# Tuning a nanobody against an Asp23/Gls24 family protein

The target is an Asp23/Gls24 family envelope stress response protein from Actinomycetota, possibly a single domain of it.

Target sequence: MVSLKGRKIERGGIIVVTKKKATFIEEKGVRVEIAESVIAATAIENISDIPGIAGFRDGKIDKVVGRLARGKPTKSVIVTPKEKELVDVDLYLVVQPRVSIPKISNSVKKLIKENIQTLTKVNVDNTIIHVSGIDISKS

Starting nanobody: QVQLVESGGGLVQPGGRLRLSCAASGFISEFNVMQWYRQSPGTERELVAAIIIKIDDTDYGDSVKGRFTISRDNAKTTVYLEMNSLKPEDTATYYCSARRRREDYWGRGTQVTVSS

Residues are numbered sequentially along each chain, without an antibody numbering scheme. The site is mostly helical. On one side, the nanobody's CDR1 and CDR3 meet target N46, S48 and D49, beside the loop residues I50 and P51. On the other, CDR2 lies along target K103, S107, K110, L111, E114 and N115.

All structures and binding effects here are computed, so however reasonable they look, none has been measured.

## Step 1: N32T, M34A and E103R

With N32T, M34A and E103R, the design ranks better than the start and is carried forward. In CDR1, threonine keeps the hydrogen bond to target D49 and still rests against target N46, though it no longer bonds to it. Binder positions 34 and 103 make no lasting target contact before or after, so the contacts do not explain the gain.

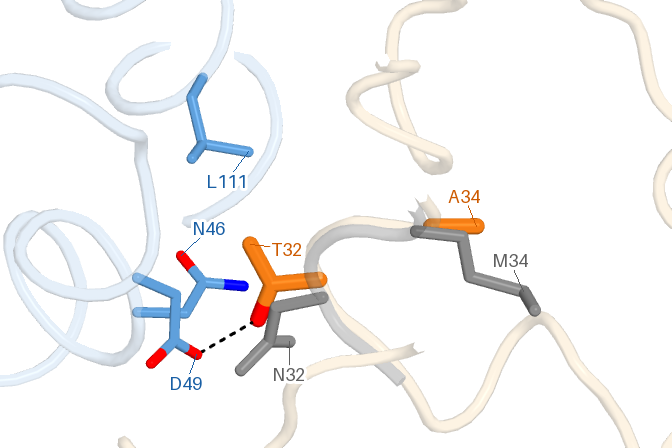
N32T and M34A near target N46, D49 and L111, with old side chains gray, new ones orange and target residues blue. The close-ups each come from a single predicted structure, whose polar contacts are dashed; the text goes by what most predictions agree on, which may be fewer bonds.

## Step 2: I52M

I52M is expected to be a much weaker binder. In CDR2, isoleucine touches both target I50 and L111. Methionine keeps only I50, and binder I55 also loses L111. A compact, branched side chain probably organizes this hydrophobic patch better than a flexible one.

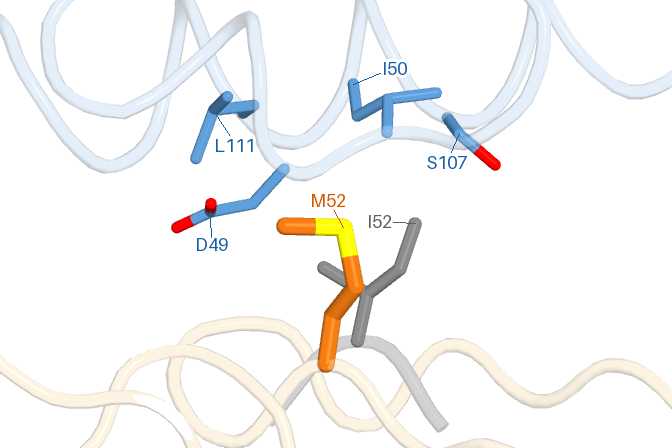
I52M among target D49, I50, S107 and L111.

## Step 3: V33T, I55T, D57L and R102K

Swapping in V33T, I55T, D57L and R102K ranks far worse. The complex cannot be placed reliably, so only the old contacts offer clues. Binder I55 offered a hydrophobic surface to target L111, while binder D57 formed a salt bridge with target K110 and a hydrogen bond with S107. Threonine is more polar than isoleucine, and leucine can make neither of aspartate's bonds.

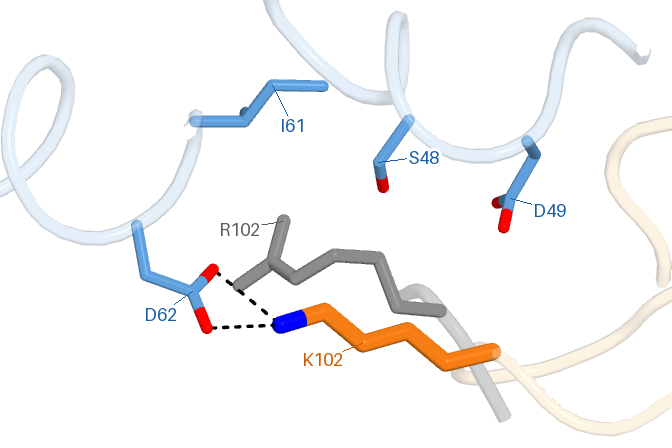
R102K beside target S48, D49, I61 and D62.

## Step 4: V33I, D57S, R99H and R101H

Predicted affinity is far lower with V33I, D57S, R99H and R101H, and no dependable complex emerges. Serine removes the charge that paired with target K110. In CDR3, histidine may be too short to copy R99's hydrogen bond to the backbone of target D49.

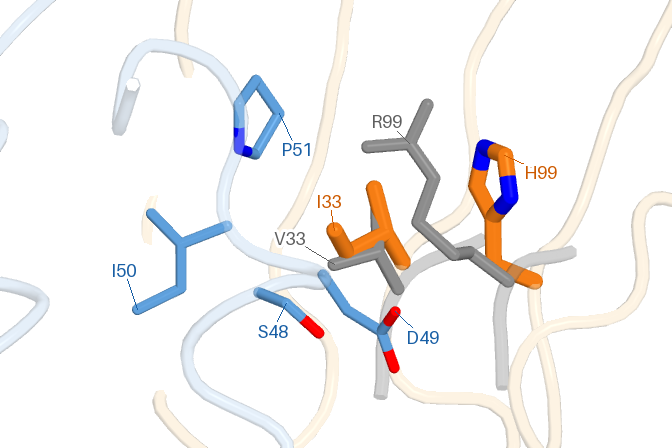
V33I and R99H near target S48, D49, I50 and P51.

## Step 5: K54Y

K54Y alone scores far below the best design so far and leaves the binding mode uncertain. This CDR2 lysine lies along target L111 and E114 and hydrogen-bonds to N115. A rigid, neutral ring probably suits that partly acidic spot less than a flexible chain with a positive tip.

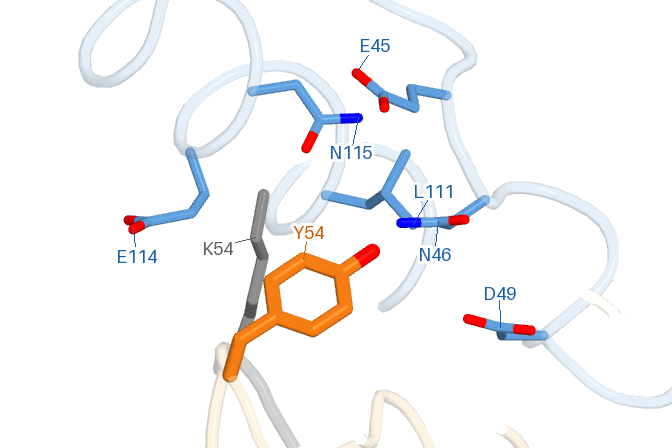
K54Y with target L111, E114 and N115, along with E45, N46 and D49.

## Step 6: T32Y, I55M, R100F and R102S

The combination T32Y, I55M, R100F and R102S ranks much worse, without a trustworthy pose. Tyrosine adds bulk where threonine fitted against target N46 and D49. Serine cannot reproduce binder R102's salt bridge with target D62. Either could contribute, as could the other swaps.

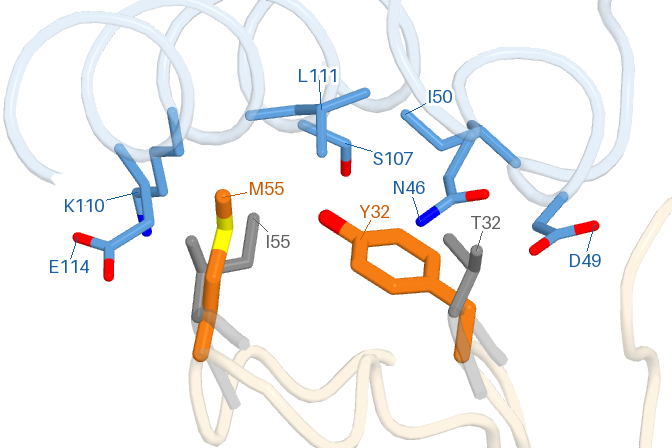
I55M and T32Y near target N46, D49, K110, L111 and E114.

## Step 7: V33I, R100H, R101P and R102K

V33I, R100H, R101P and R102K give a far lower predicted affinity and no settled arrangement. Binder R101 and R102 held target D49 through backbone hydrogen bonds. Proline restricts the backbone and lacks an amide hydrogen, so it may distort this stretch of CDR3.

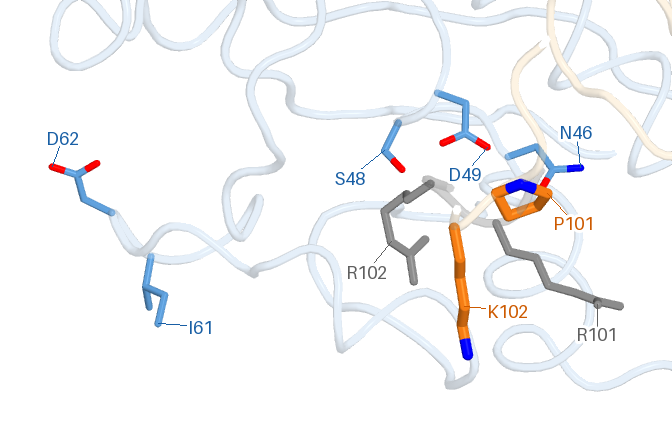
R102K and R101P beside target S48, D49, I61 and D62.

## Step 8: V33N, I55F, D57T and R102L

A design with V33N, I55F, D57T and R102L is expected to be a far weaker binder, and its position is unresolved. It gives up the charges that paired with target K110 and D62. It also puts a polar group by target P51 and a large ring by target L111.

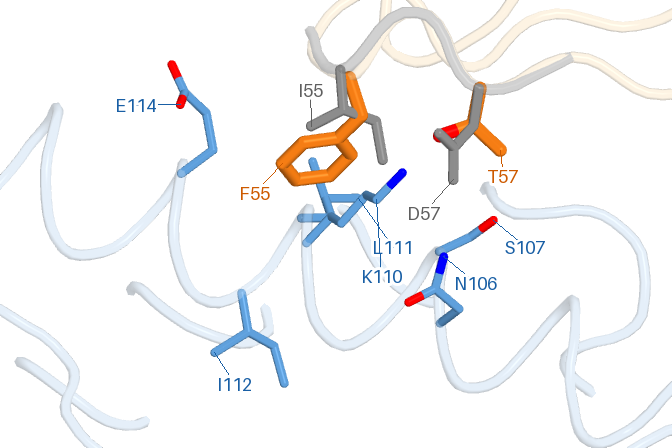
I55F and D57T, laid onto the earlier design's pose, near target S107, K110, L111 and E114.

## Step 9: I52Y, D57I and R102K

With I52Y, D57I and R102K, the design scores far below the best design so far, again with no reliable placement. Tyrosine may crowd target I50 and L111, and isoleucine offers target K110 no countercharge. Lysine keeps the charge at binder position 102, but its own effect cannot be separated out.

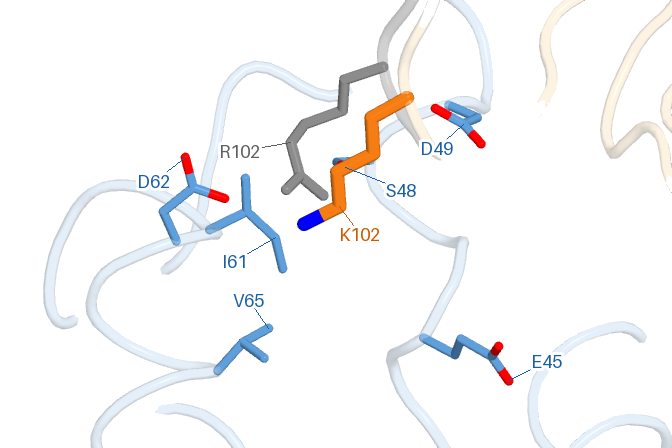
R102K, laid onto the earlier design's pose, near target S48, D49, I61 and D62.

## Step 10: D59Y

D59Y ranks better and becomes the best design so far. The CDR2 aspartate touched only target K103. Tyrosine also reaches I50, P51 and S107, and hydrogen-bonds to S107. This wider coverage plausibly outweighs losses elsewhere: binder V33 leaves target P51, and binder R102 now only grazes the target.

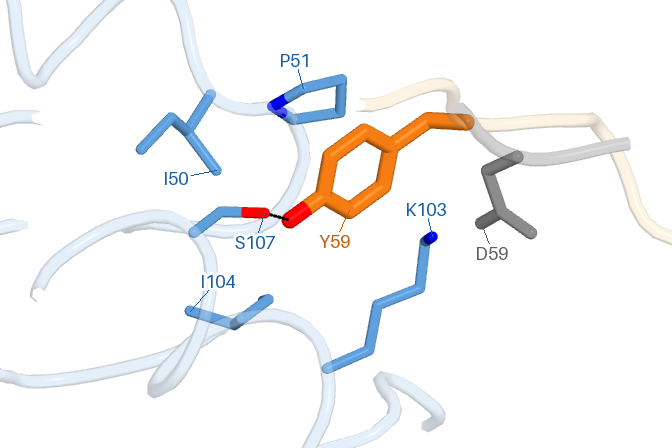
D59Y among target I50, P51, K103, I104 and S107.

## Step 11: V33I, Y59R and R102M

Predicted affinity is much lower for V33I, Y59R and R102M, with no convincing complex. Arginine replaces the ring that covered target I50 and P51 and brings positive charge near target K103. Repulsion is possible, though the swaps are not tested separately.

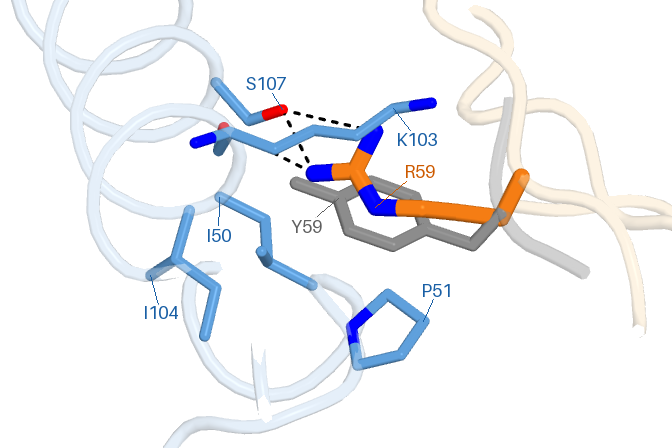
Y59R near target I50, P51, K103 and S107.

## Step 12: T32H, T58W and R102N

Together, T32H, T58W and R102N rank far worse. Histidine keeps threonine's contacts with target N46 and D49, tryptophan keeps the backbone bond to target K103, and asparagine, like the arginine before it, hardly meets the target. Binder D57 lies less closely against target K110 but gains a salt bridge to K103. These modest changes do not explain so large a drop.

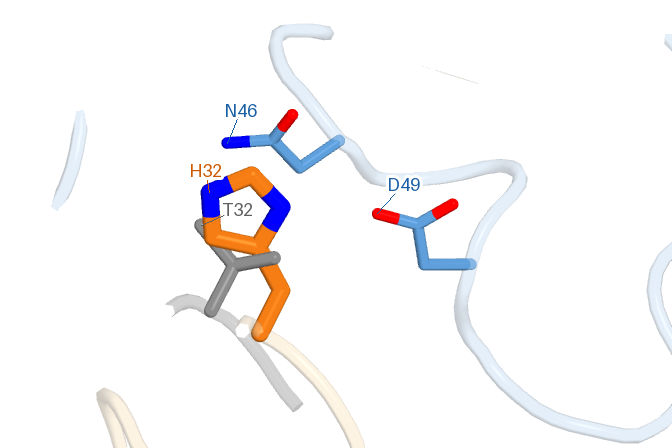
T32H beside target N46 and D49.

## Step 13: V33G, T58Y and Y59T

The variant with V33G, T58Y and Y59T scores far below the best design so far. Glycine nearly loses target D49. Threonine at binder position 59 retains only target P51, and binder R99 loses a salt bridge to target D49. Shrinking two interface side chains probably leaves this region underfilled.

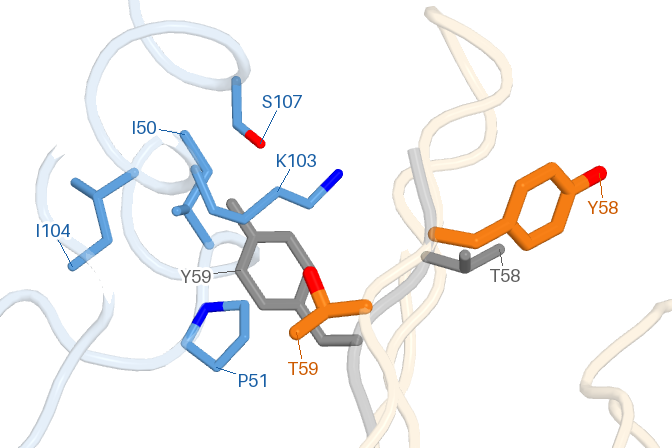
Y59T and T58Y near target I50, P51, K103 and S107.

## Step 14: V33I, K54R, D57T and T58W

V33I, K54R, D57T and T58W are expected to make a much weaker binder. Arginine gains a salt bridge with target E114 but loses lysine's contact with L111. Threonine at binder position 57 gives up the bonds to target S107 and K110, and binder Y59 covers less of the target. The new salt bridge apparently cannot compensate.

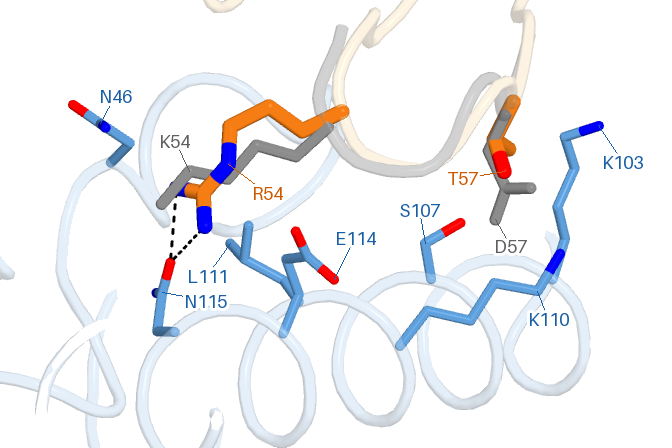
K54R and D57T near target S107, K110, L111, E114 and N115.

## Step 15: T32N, Y59D and R101N

With T32N, Y59D and R101N, the design ranks worse and the pose moves. N32 regains its hydrogen bond to target N46, and N101 makes a backbone bond to target D49. Binder D59, however, touches only target K103. Losing the ring's coverage is a plausible cost, consistent with step 10.

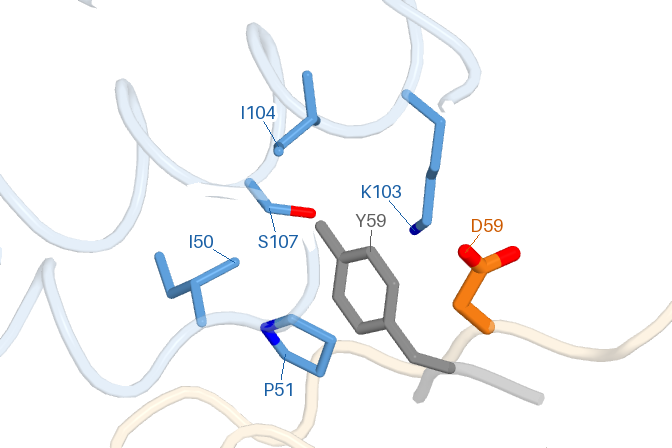
Y59D, from the T32N and R101N variant, near target I50, P51, K103 and S107.

## Step 16: Q35F

Q35F ranks about level with the best design so far and is not kept. Glutamine in this CDR1 position had no lasting target contact, whereas phenylalanine rests on target P51. Binder L47 loses P51, however, and binder K54 loses its bond to target N115, so gains and losses may cancel.

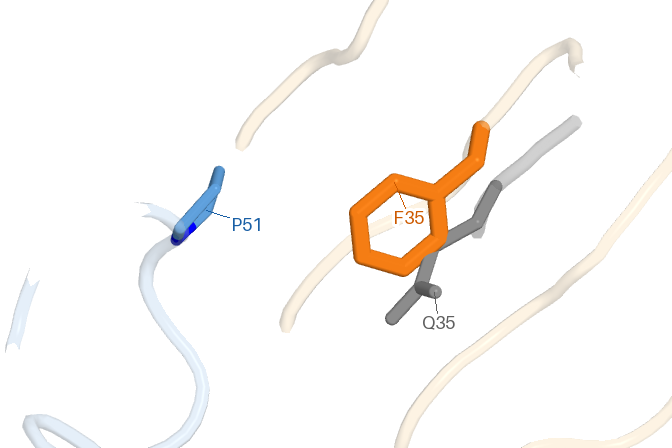
Q35F beside target P51.

## Step 17: E30R, Q35F, I53L and Y59D

Predicted affinity is higher with E30R, Q35F, I53L and Y59D, and all are carried forward. Binder F35 covers target P51, while binder D59 again touches only target K103. Binder T32 and R99 settle against target D49, with R99 trading its salt bridge for a bond to that residue's backbone. Binder positions 30 and 53 stay out of steady contact.

F35 may make the ring at 59 dispensable, since both reach P51. That is only an inference, and no single swap can take the credit.

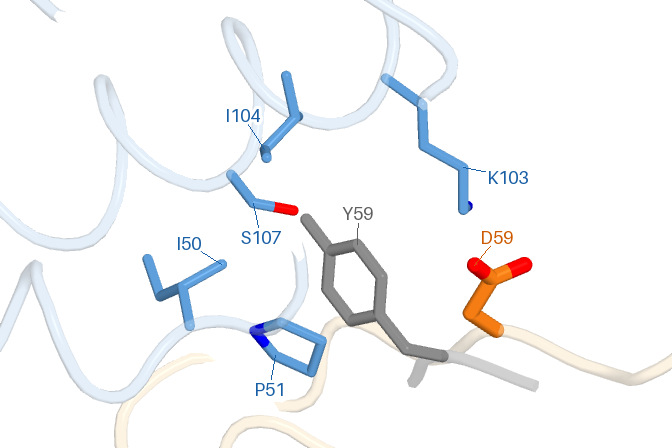
Y59D, from the variant with E30R, Q35F and I53L, near target I50, P51, K103 and S107.

## Step 18: T32H, V33F and R101H

T32H, V33F and R101H score far below the best design so far, and the pose becomes uncertain. All replace residues that touch target D49. Phenylalanine may be too large for valine's place against D49 and P51.

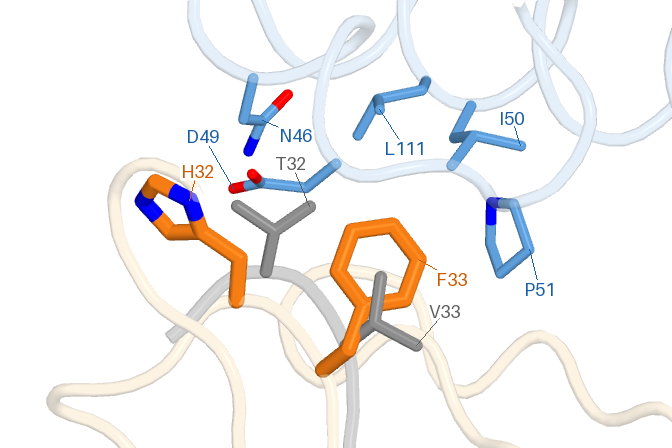
V33F and T32H near target N46, D49, I50 and P51.

## What this target wants from a binder

The best design overall comes from step 17. It ranks far better than the start, has a confidently predicted interface, and carries E30R, N32T, M34A, Q35F, I53L and E103R.

Final sequence: QVQLVESGGGLVQPGGRLRLSCAASGFISRFTVAFWYRQSPGTERELVAAIILKIDDTDYGDSVKGRFTISRDNAKTTVYLEMNSLKPEDTATYYCSARRRRRDYWGRGTQVTVSS

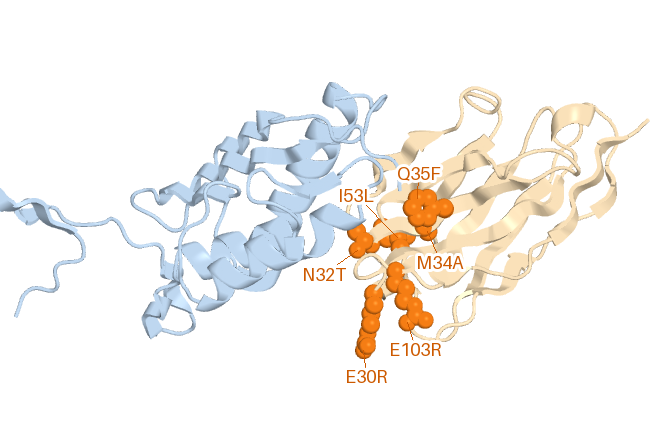
The final complex, with the target pale blue, the binder pale orange and side chains that differ from the start as orange spheres.

The predictions favor surrounding target D49 with compact binder residues T32 and V33 and with CDR3's R99, R101 and R102, the last also pairing with target D62. They also favor an aromatic ring against target P51: both designs that improve on step 1 have one, at binder position 59 or 35.

In CDR2, they favor branched hydrophobic side chains at 52 and 55, facing target I50 and L111. Binder K54 supplies a flexible, positive side chain by target E114 and N115, D57 supplies an acid for target S107 and K110, and the backbone of T58 holds target K103.

The clearest swaps to avoid are I52M and K54Y, each costly on its own. Every variant that replaces binder V33, I55, D57, T58 or R102 also ranks far worse, but always alongside other swaps, so the case for keeping each of these is less certain.